Target, a CENP-V/GFA domain-containing protein from Pseudomonadota (possibly one domain of it): MTVMLTGQCQCGAIRYTVQGDPAYSALCHCGDCRASAGAPMVGWALFPEDKLIISGEPVSYRSSENAIRQFCGTCGTGLFYRNPVVFPGGIDLQTATLDDQDAIPPQAHIQWAEAAPWVKAIQDLPRFDRYPEAP

Starting binder, a nanobody: QWQLVESGGGLVQAGGSLRLSCTASGFAISILHMGWYRQTAGNEREWVAFIFINDDPTYADSVKGRFTISRDNAKNTVYLQMNSLKPEDTAVYYCAATPMHFENMELYWGQGTPVTVSS

A model of the two together, with the target as the first chain:
């Protein structure tokens, strides 16, 4: 009973398939993830590298000595994180790039100490199904 | 205070087997990824085997089919079963723990256990 999931960048130049369950799924709030994605948090799911097949050629950015972040060079979509020293044989994918957004819901927040203070109260903001209605 | 203590190293003839153990104290291994690394004199430590928090294992190509990583969360212990040993496997073997966060992660290391494989 093997689950096969797919994902892609915004423009479709980078596509992937992944097999099986992730080792974890989490929302990361660290400053480096926020800066890398231009977003208040980033969803990650960690898989063994041999469970992931990538089509297309992501661009690599070495964000630290051993950390490698990969993104689409055409549209800028962040896709993967690798660290061959810390997560040897593993790859993180950005869960927002999955074709089925509900396939791998996060199980936890990590780096919560670095979350923007307003994120901790995000559920208190008004919610509009589309845009606010005119009075 | 946390510790990782490796044991089970020693001298073995080529073709033989050893089982390494790494026992953790001060933290639970059930919430971490765990790994085995090895180092020869004058070289960087190299990854050998890694077990994710969900018990999925992964191995360096040089040891696939010969080595098996496993863990026993009740004993707070990670194992490396090393079969069909070769002289090239001679090294100091280190147990390591990896926390679940991204940038600037540091591995938490044991003190190492030496393994010598004689021809």
């Amino acid at each position: 009973m093997t689950v096969m999931l797919t994902g892609q960048c915004q423009c479709g130049a980078i596509r992937y398939t992944v097999q099986g369950d992730p080792a974890y799924s989490a929302l990361c709030h660290c400053g480096d993830c926020r800066a890398s994605a231009g977003a208040p948090m980033v969803g990650w799911a960690l898989f063994p590298e041999d469970k992931l097949i990538i089509s297309g050629e992501p661009v690599s950015y070495r964000s630290s000595e051993n950390a490698i972040r990969q993104f689409c060079g055409t549209c800028g979509t962040g896709l993967f994180y690798r660290n061959p020293v810390v997560f040897p044989g593993g790859i993180d994918l950005q869960t927002a790039t999955l074709d089925d957004q509900d396939a791998i819901p996060p199980q936890a927040h990590i780096q919560w100490a670095e979350a923007a203070p307003w994120v901790k109260a995000i559920q208190d903001l008004p919610r509009f199904d589309r845009y606010p209605e005119a009075p | 205070q946390w510790q990782l203590v490796e044991s089970g190293g020693g001298l073995v003839q080529a073709g033989g087997s050893l089982r390494l153990s790494c026992t953790a104290s001060g933290f639970a291994i059930s919430i971490l990824h765990m790994g085995w690394y090895r180092q020869t004199a004058g070289n960087e430590r190299e990854w050998v085997a890694f077990i994710f928090i969900n018990d999925d294992p992964t191995y360096a190509d040089s040891v696939k089919g010969r080595f098996t990583i496993s863990r026993d969360n009740a004993k707070n212990t990670v194992y490396l079963q090393m079969n069909s040993l070769k002289p090239e496997d001679t090294a100091v073997y280190y147990c390591a723990a990896t926390p679940m966060h991204f940038e600037n992660m540091e591995l938490y290391w044991g003190q190492g256990t030496p393994v010598t494989v004689s021809s």

The site on the target includes a largely hydrophobic loop from Val85 to Gly90, a patch around Ala23, Tyr24 and Leu46, a cluster around Trp44 and Tyr81, and the polar Ser63, Ser64 and Arg69. Numbering is sequential along each chain, and residues belong to the binder unless marked as the target's. All structures and all gains or losses in binding are computed, with no experiment to confirm them.

## Variant 1: Position 105

Problem: What does Met105→Phe, in the binding loop CDR3, do to the starting design?

Solution: Predicted affinity is essentially unchanged, so the starting design stays. Methionine only grazes target Val86, and phenylalanine finds no lasting contact.

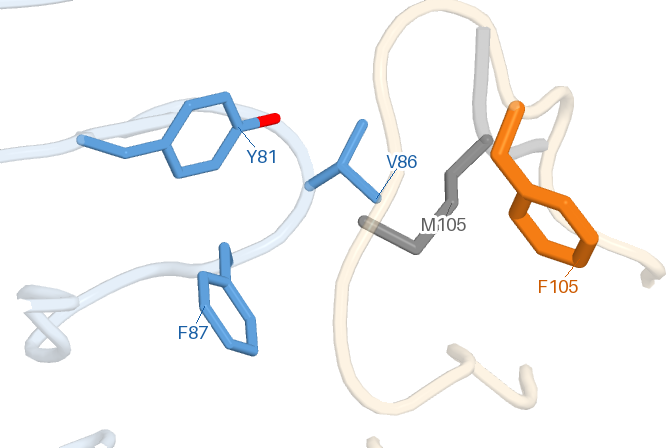
Met105→Phe with target Tyr81, Val86 and Phe87, showing the old side chain in gray, the new in orange and target residues in blue. In every panel, a dashed line is a polar contact in that particular model; only those that persist from model to model count as bonds in the text.

## Variant 2: A larger ring

Problem: How does Met105→Trp compare?

Solution: It also ties with the start in silico and is set aside. Tryptophan rests against target Val86 more fully than methionine, but added contact alone brings no evident benefit.

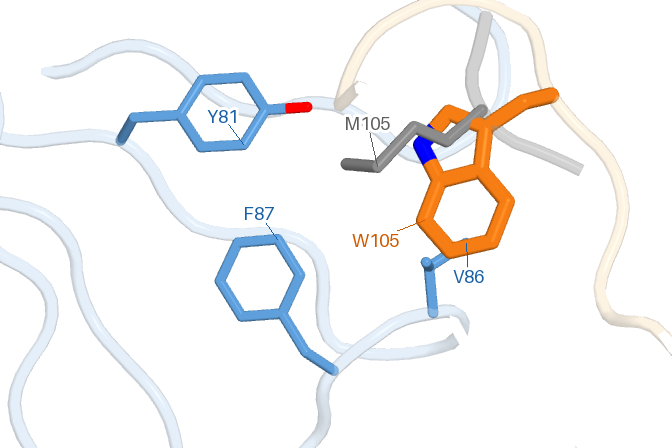
Met105→Trp with target Tyr81, Val86 and Phe87.

## Variant 3: Across two loops

Problem: What follows from Phe50→Tyr and Thr58→Gln in CDR2, with Thr98→Met and Glu103→Ser in CDR3?

Solution: The set is predicted to impair binding. In the start, Phe50 lies against target Phe87 and Pro88, Thr58 meets target Gly89, and Thr98 hydrogen-bonds to the backbone of target Val86. Glu103 forms a salt bridge with target Arg69, which serine cannot replace. The variant cannot be placed reliably, however, so the cause remains open.

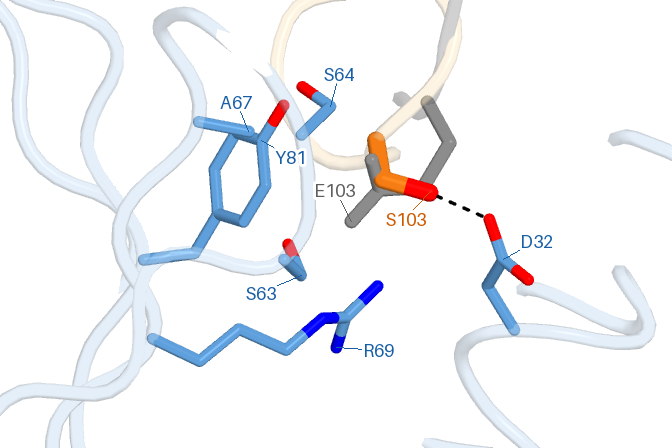
Glu103→Ser with target Asp32, Ser63, Ser64 and Arg69.

## Variant 4: Exchanging rings

Problem: What about Phe52→Ile and Thr58→Lys in CDR2, plus His101→Gln and Phe102→Met in CDR3?

Solution: This variant underperforms the start in silico. It removes the rings of Phe52, against target Leu46 and Pro48, His101, against target Gln111, and Phe102, against target Trp44 and Tyr81. Lost packing is plausible, but the new pose is uncertain and no substitution is isolated.

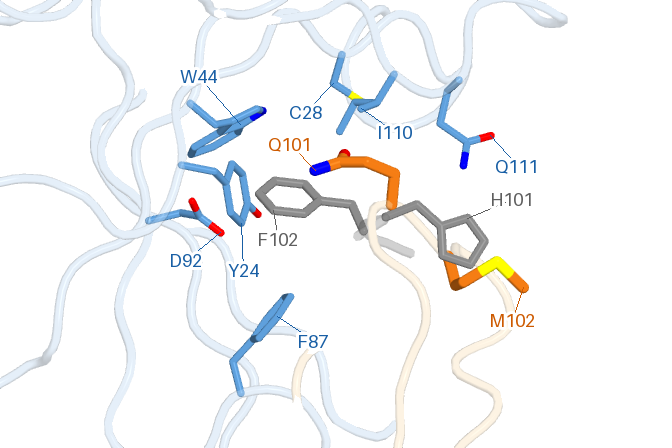
His101→Gln and Phe102→Met, laid onto the earlier design's pose, with target Trp44, Phe87 and Gln111.

## Variant 5: A charge at 102

Problem: How does the start respond to Phe102→Glu alone?

Solution: The change is computed to be about neutral and is not kept. Glutamate gives up the ring's packing, including that on target Cys33 and Trp44, but retains the backbone hydrogen bond to target Tyr81. His101 now reaches target Cys33, perhaps compensating.

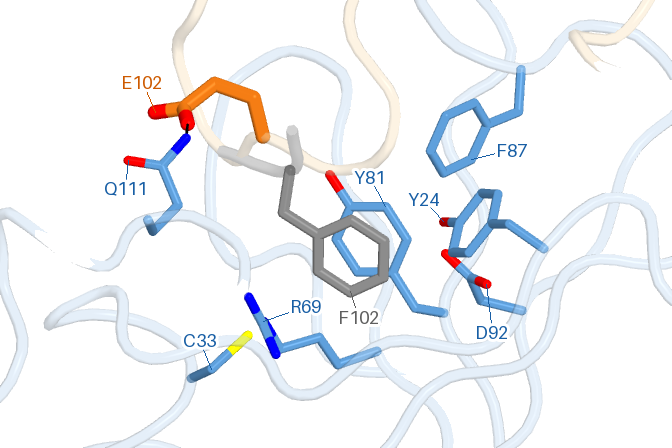
Phe102→Glu with target Cys33, Tyr81, Phe87 and Asp92.

## Variant 6: CDR1 and CDR2

Problem: What happens with His33→Gln and Met34→Ile in CDR1, alongside Pro57→Thr and Thr58→Val in CDR2?

Solution: Predicted affinity increases greatly, making this the best design so far. Position 33 trades target Tyr24 and Phe87 for target Leu46. Val58 only skims the surface, and positions 34 and 57 make no stable contact before or after.

Elsewhere, Asn54 gains a hydrogen bond to the backbone of target Asp21, Asp56 meets target Pro48, and the His101 backbone bonds to target Tyr24. The loops may be better seated overall, though no single substitution can take the credit.

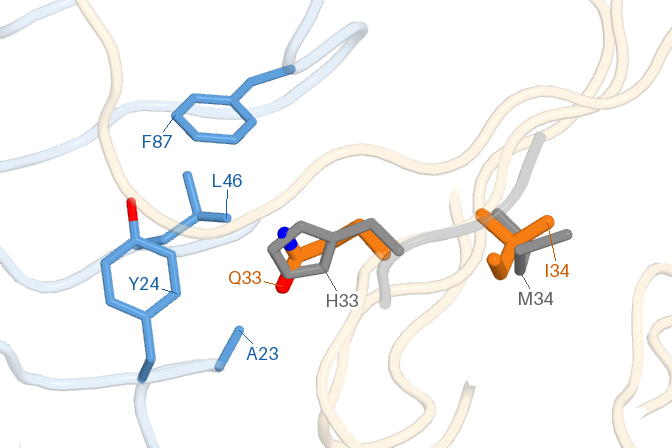
His33→Gln and Met34→Ile with target Ala23, Tyr24, Leu46 and Phe87.

## Variant 7: Position 99

Problem: With those four substitutions carried forward, what does Pro99→Val do in CDR3?

Solution: It is computed to be unfavorable. Proline merely brushes target Phe87, and valine makes no persistent contact, yet Gln33, Ile53 and Asn54 all lose interactions. Proline's rigid ring may hold a loop shape that the other loops depend on.

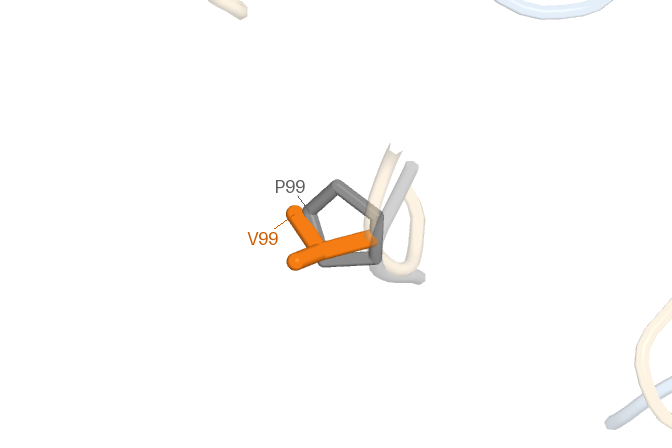
Pro99→Val, with no target residue near enough to draw.

## Variant 8: Position 98

Problem: How does Thr98→Arg fare next door?

Solution: It is far inferior to variant 6 by the score. Threonine sits against target Val86 and hydrogen-bonds to its backbone. A long, charged side chain probably fits poorly beside this hydrophobic loop, although there is no dependable pose to show it.

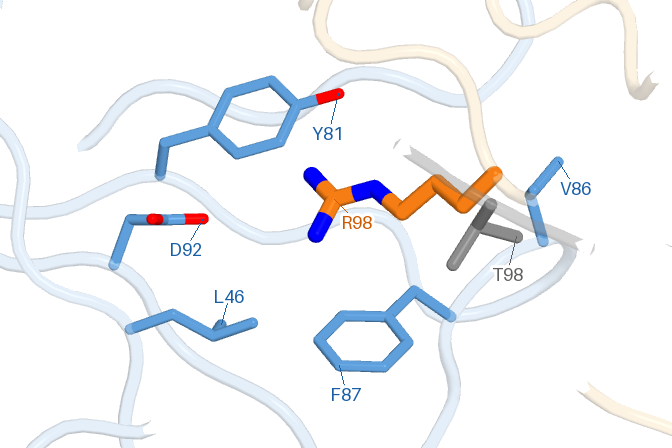
Thr98→Arg with target Leu46, Val86 and Phe87.

## Variant 9: Methionine at 99

Problem: What is the effect of Pro99→Met?

Solution: Predicted affinity decreases sharply. Methionine finds no steady partner, Ile53 leaves target Tyr24, and His101 exchanges target Cys28 and Cys33 for target Phe87 and Asp92. As with valine, the spread of changes suggests a structural role for proline.

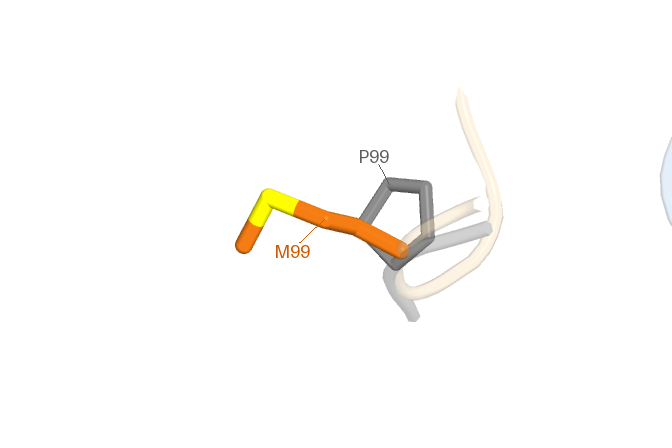
Pro99→Met, with no target residue within drawing range.

## Variant 10: Returning to 105

Problem: What does Met105→Phe do when made in variant 6?

Solution: Here it is predicted to improve binding, and it joins the best design so far. Both side chains only graze target Val86, but Thr98 gains packing on target Phe87, and Phe102 on target Tyr81 and Asn83. The benefit seems indirect and dependent on context, since the same substitution is neutral in the start.

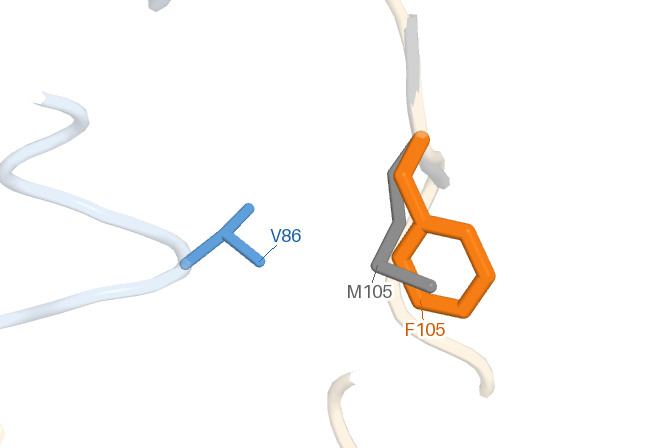
Met105→Phe with target Val86.

## Variant 11: Position 30

Problem: Does Ser30→Ile, in CDR1, make a difference?

Solution: It underperforms variant 10 in silico. Neither residue consistently touches the target. Phe102 loses its packing on target Tyr81, but the contacts do not explain the link.

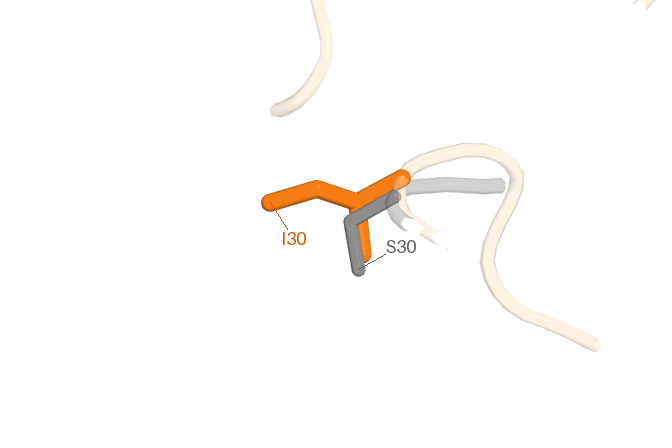
Ser30→Ile, with no target residue close enough to show.

## Variant 12: The middle of CDR3

Problem: What comes of combining Met100→Leu, His101→Thr, Phe102→Glu and Asn104→Gly?

Solution: The combination is computed to be highly unfavorable. In the best design so far, His101 nestles among target Cys28, Cys33, Trp44 and Tyr81 and hydrogen-bonds to target Trp44 and Asp92. Threonine keeps none of this. Position 102 also loses its hydrophobic partners, and position 100 loses target Ile110, so the cost may be shared.

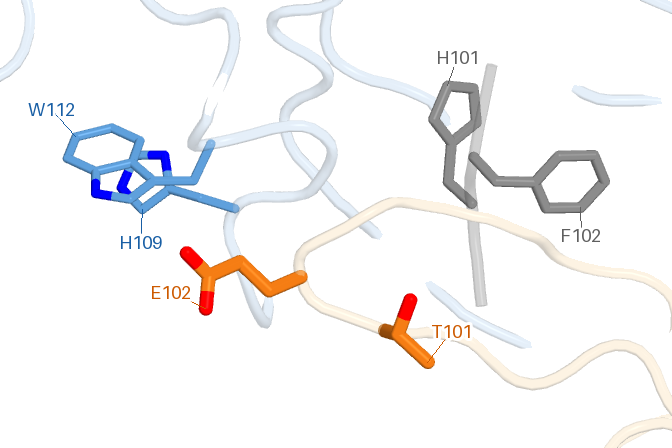
His101→Thr and Phe102→Glu, with the old binder laid onto the new pose, beside target His109 and Trp112.

## Variant 13: Position 102 alone

Problem: What if variant 10 receives only Phe102→Glu?

Solution: Predicted affinity decreases. The backbone hydrogen bond survives, but packing on target Tyr81, Asn83, Val86 and Phe87 disappears. The ring has a different set of neighbors than in the start, where glutamate is tolerated, and a carboxylate probably suits this position beside the hydrophobic loop less well.

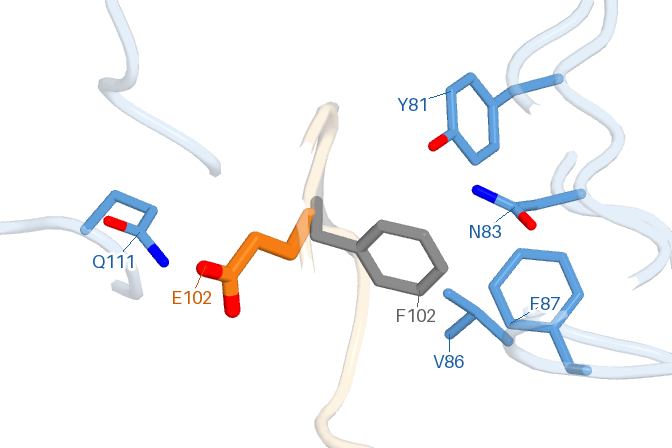
Phe102→Glu with target Tyr81, Asn83, Val86 and Phe87.

## Variant 14: Along CDR3

Problem: How do Thr98→Pro, His101→Asp, Phe102→Tyr and Asn104→Ser perform together?

Solution: They are predicted to impair binding severely. The pose shifts, and Tyr102 occupies the place of His101 near target Trp44 and Asp92, while Asp101 lies against target Gln111. Proline cannot donate a hydrogen bond to target Val86, and Glu103 loses target Ser63. Refilling the histidine's site apparently cannot offset these losses.

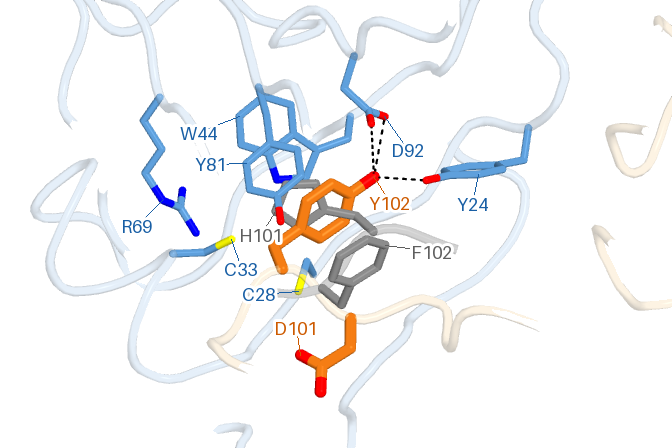
Phe102→Tyr and His101→Asp with target Tyr24, Trp44, Tyr81 and Asp92.

## Variant 15: Position 107

Problem: What does Leu107→Pro do near the end of CDR3?

Solution: The result is inferior to variant 10 by the score. Leucine covers target Val85 and Val86, whereas proline reaches only the former. His101 also loses its hydrogen bond to target Trp44, suggesting that the constrained backbone disturbs the loop.

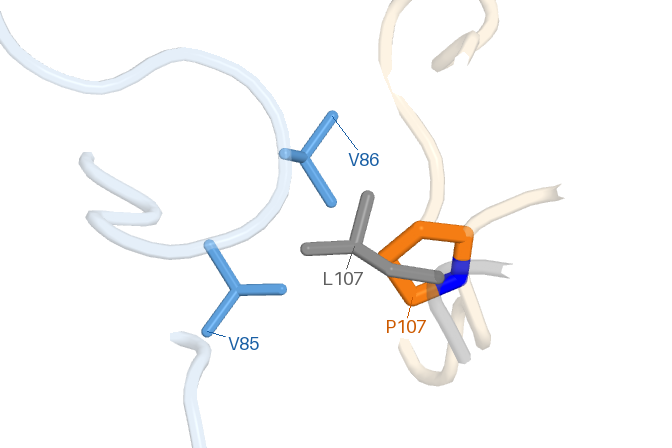
Leu107→Pro with target Val85 and Val86.

## Variant 16: Serine at 98

Problem: How much does removing a methyl group, through Thr98→Ser, matter?

Solution: This variant outperforms variant 10 in silico and becomes the best design so far. Serine preserves the hydrogen bond to target Val86 and the packing on target Val86 and Phe87. The Glu103 backbone switches its bond from target Ser64 to target Tyr81, and Asn104 settles against target Ser64. The smaller side chain may give CDR3 room to adjust.

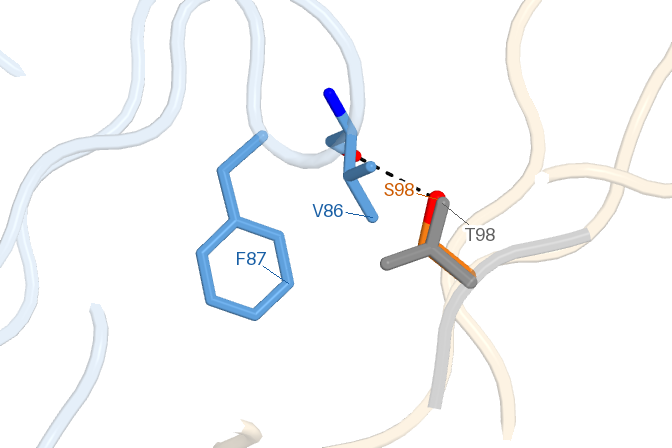
Thr98→Ser with target Val86 and Phe87.

## Variant 17: Glutamate with Ser98

Problem: With Ser98 in place, how does Phe102→Glu fare?

Solution: Predicted affinity decreases steeply. Again only the backbone bond to target Tyr81 remains at this position, while Ser98 loses target Phe87 and His101 loses its bond to target Trp44. The ring appears to support its neighbors in this arrangement.

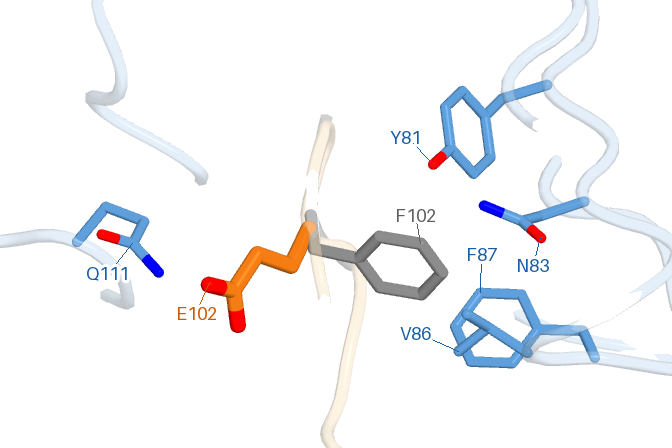
Phe102→Glu beside target Tyr81, Asn83, Val86 and Phe87.

## Variant 18: Valine with Ser98

Problem: And what does Pro99→Val do in variant 16?

Solution: It is computed to be strongly unfavorable. Both residues lightly touch target Val86 and Phe87, but Gln33 loses target Leu46, and Ile53 loses target Ala23 and Tyr24. Loop shape is again the likelier explanation.

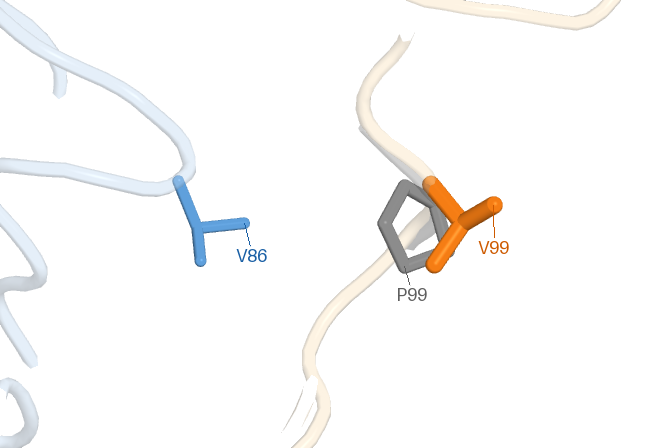
Pro99→Val with target Val86.

## What this target favors

The best design overall is variant 16, far superior to the start by the score and with a confidently modelled interface. It carries His33→Gln, Met34→Ile, Pro57→Thr, Thr58→Val, Thr98→Ser and Met105→Phe.

Final sequence: QWQLVESGGGLVQAGGSLRLSCTASGFAISILQIGWYRQTAGNEREWVAFIFINDDTVYADSVKGRFTISRDNAKNTVYLQMNSLKPEDTAVYYCAASPMHFENFELYWGQGTPVTVSS

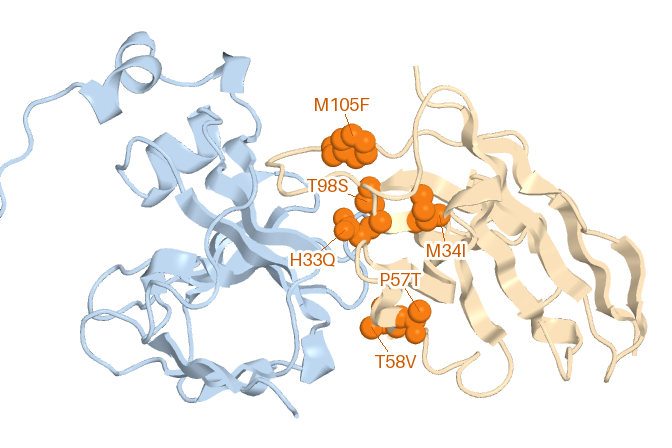
The final complex, with the target pale blue, the binder pale orange and side chains that differ from the start as orange spheres.

The predictions favor surrounding the target's hydrophobic loop with aromatic and aliphatic side chains: Trp47, Phe50, Phe102 and Leu107. Tyr37 and a small hydroxyl residue at 98, preferably serine, hydrogen-bond to that loop's backbone. His101 combines packing and hydrogen bonding around target Trp44 and Asp92, while Glu103 pairs with target Arg69. Phe52, Ile53 and Met100 cover the patch around target Ala23 and Tyr24. Several of these roles rest on modelled contacts rather than isolated substitutions.

The predictions also favor residues with little direct contact: Pro99, Phe105 once CDR1 and CDR2 have changed, and Gln33, Ile34, Thr57 and Val58 as a group. They disfavor arginine at 98, valine or methionine at 99, proline at 107, isoleucine at 30, broad rewriting of CDR3, and glutamate at 102 once the ring there lies against target Val86 and Phe87.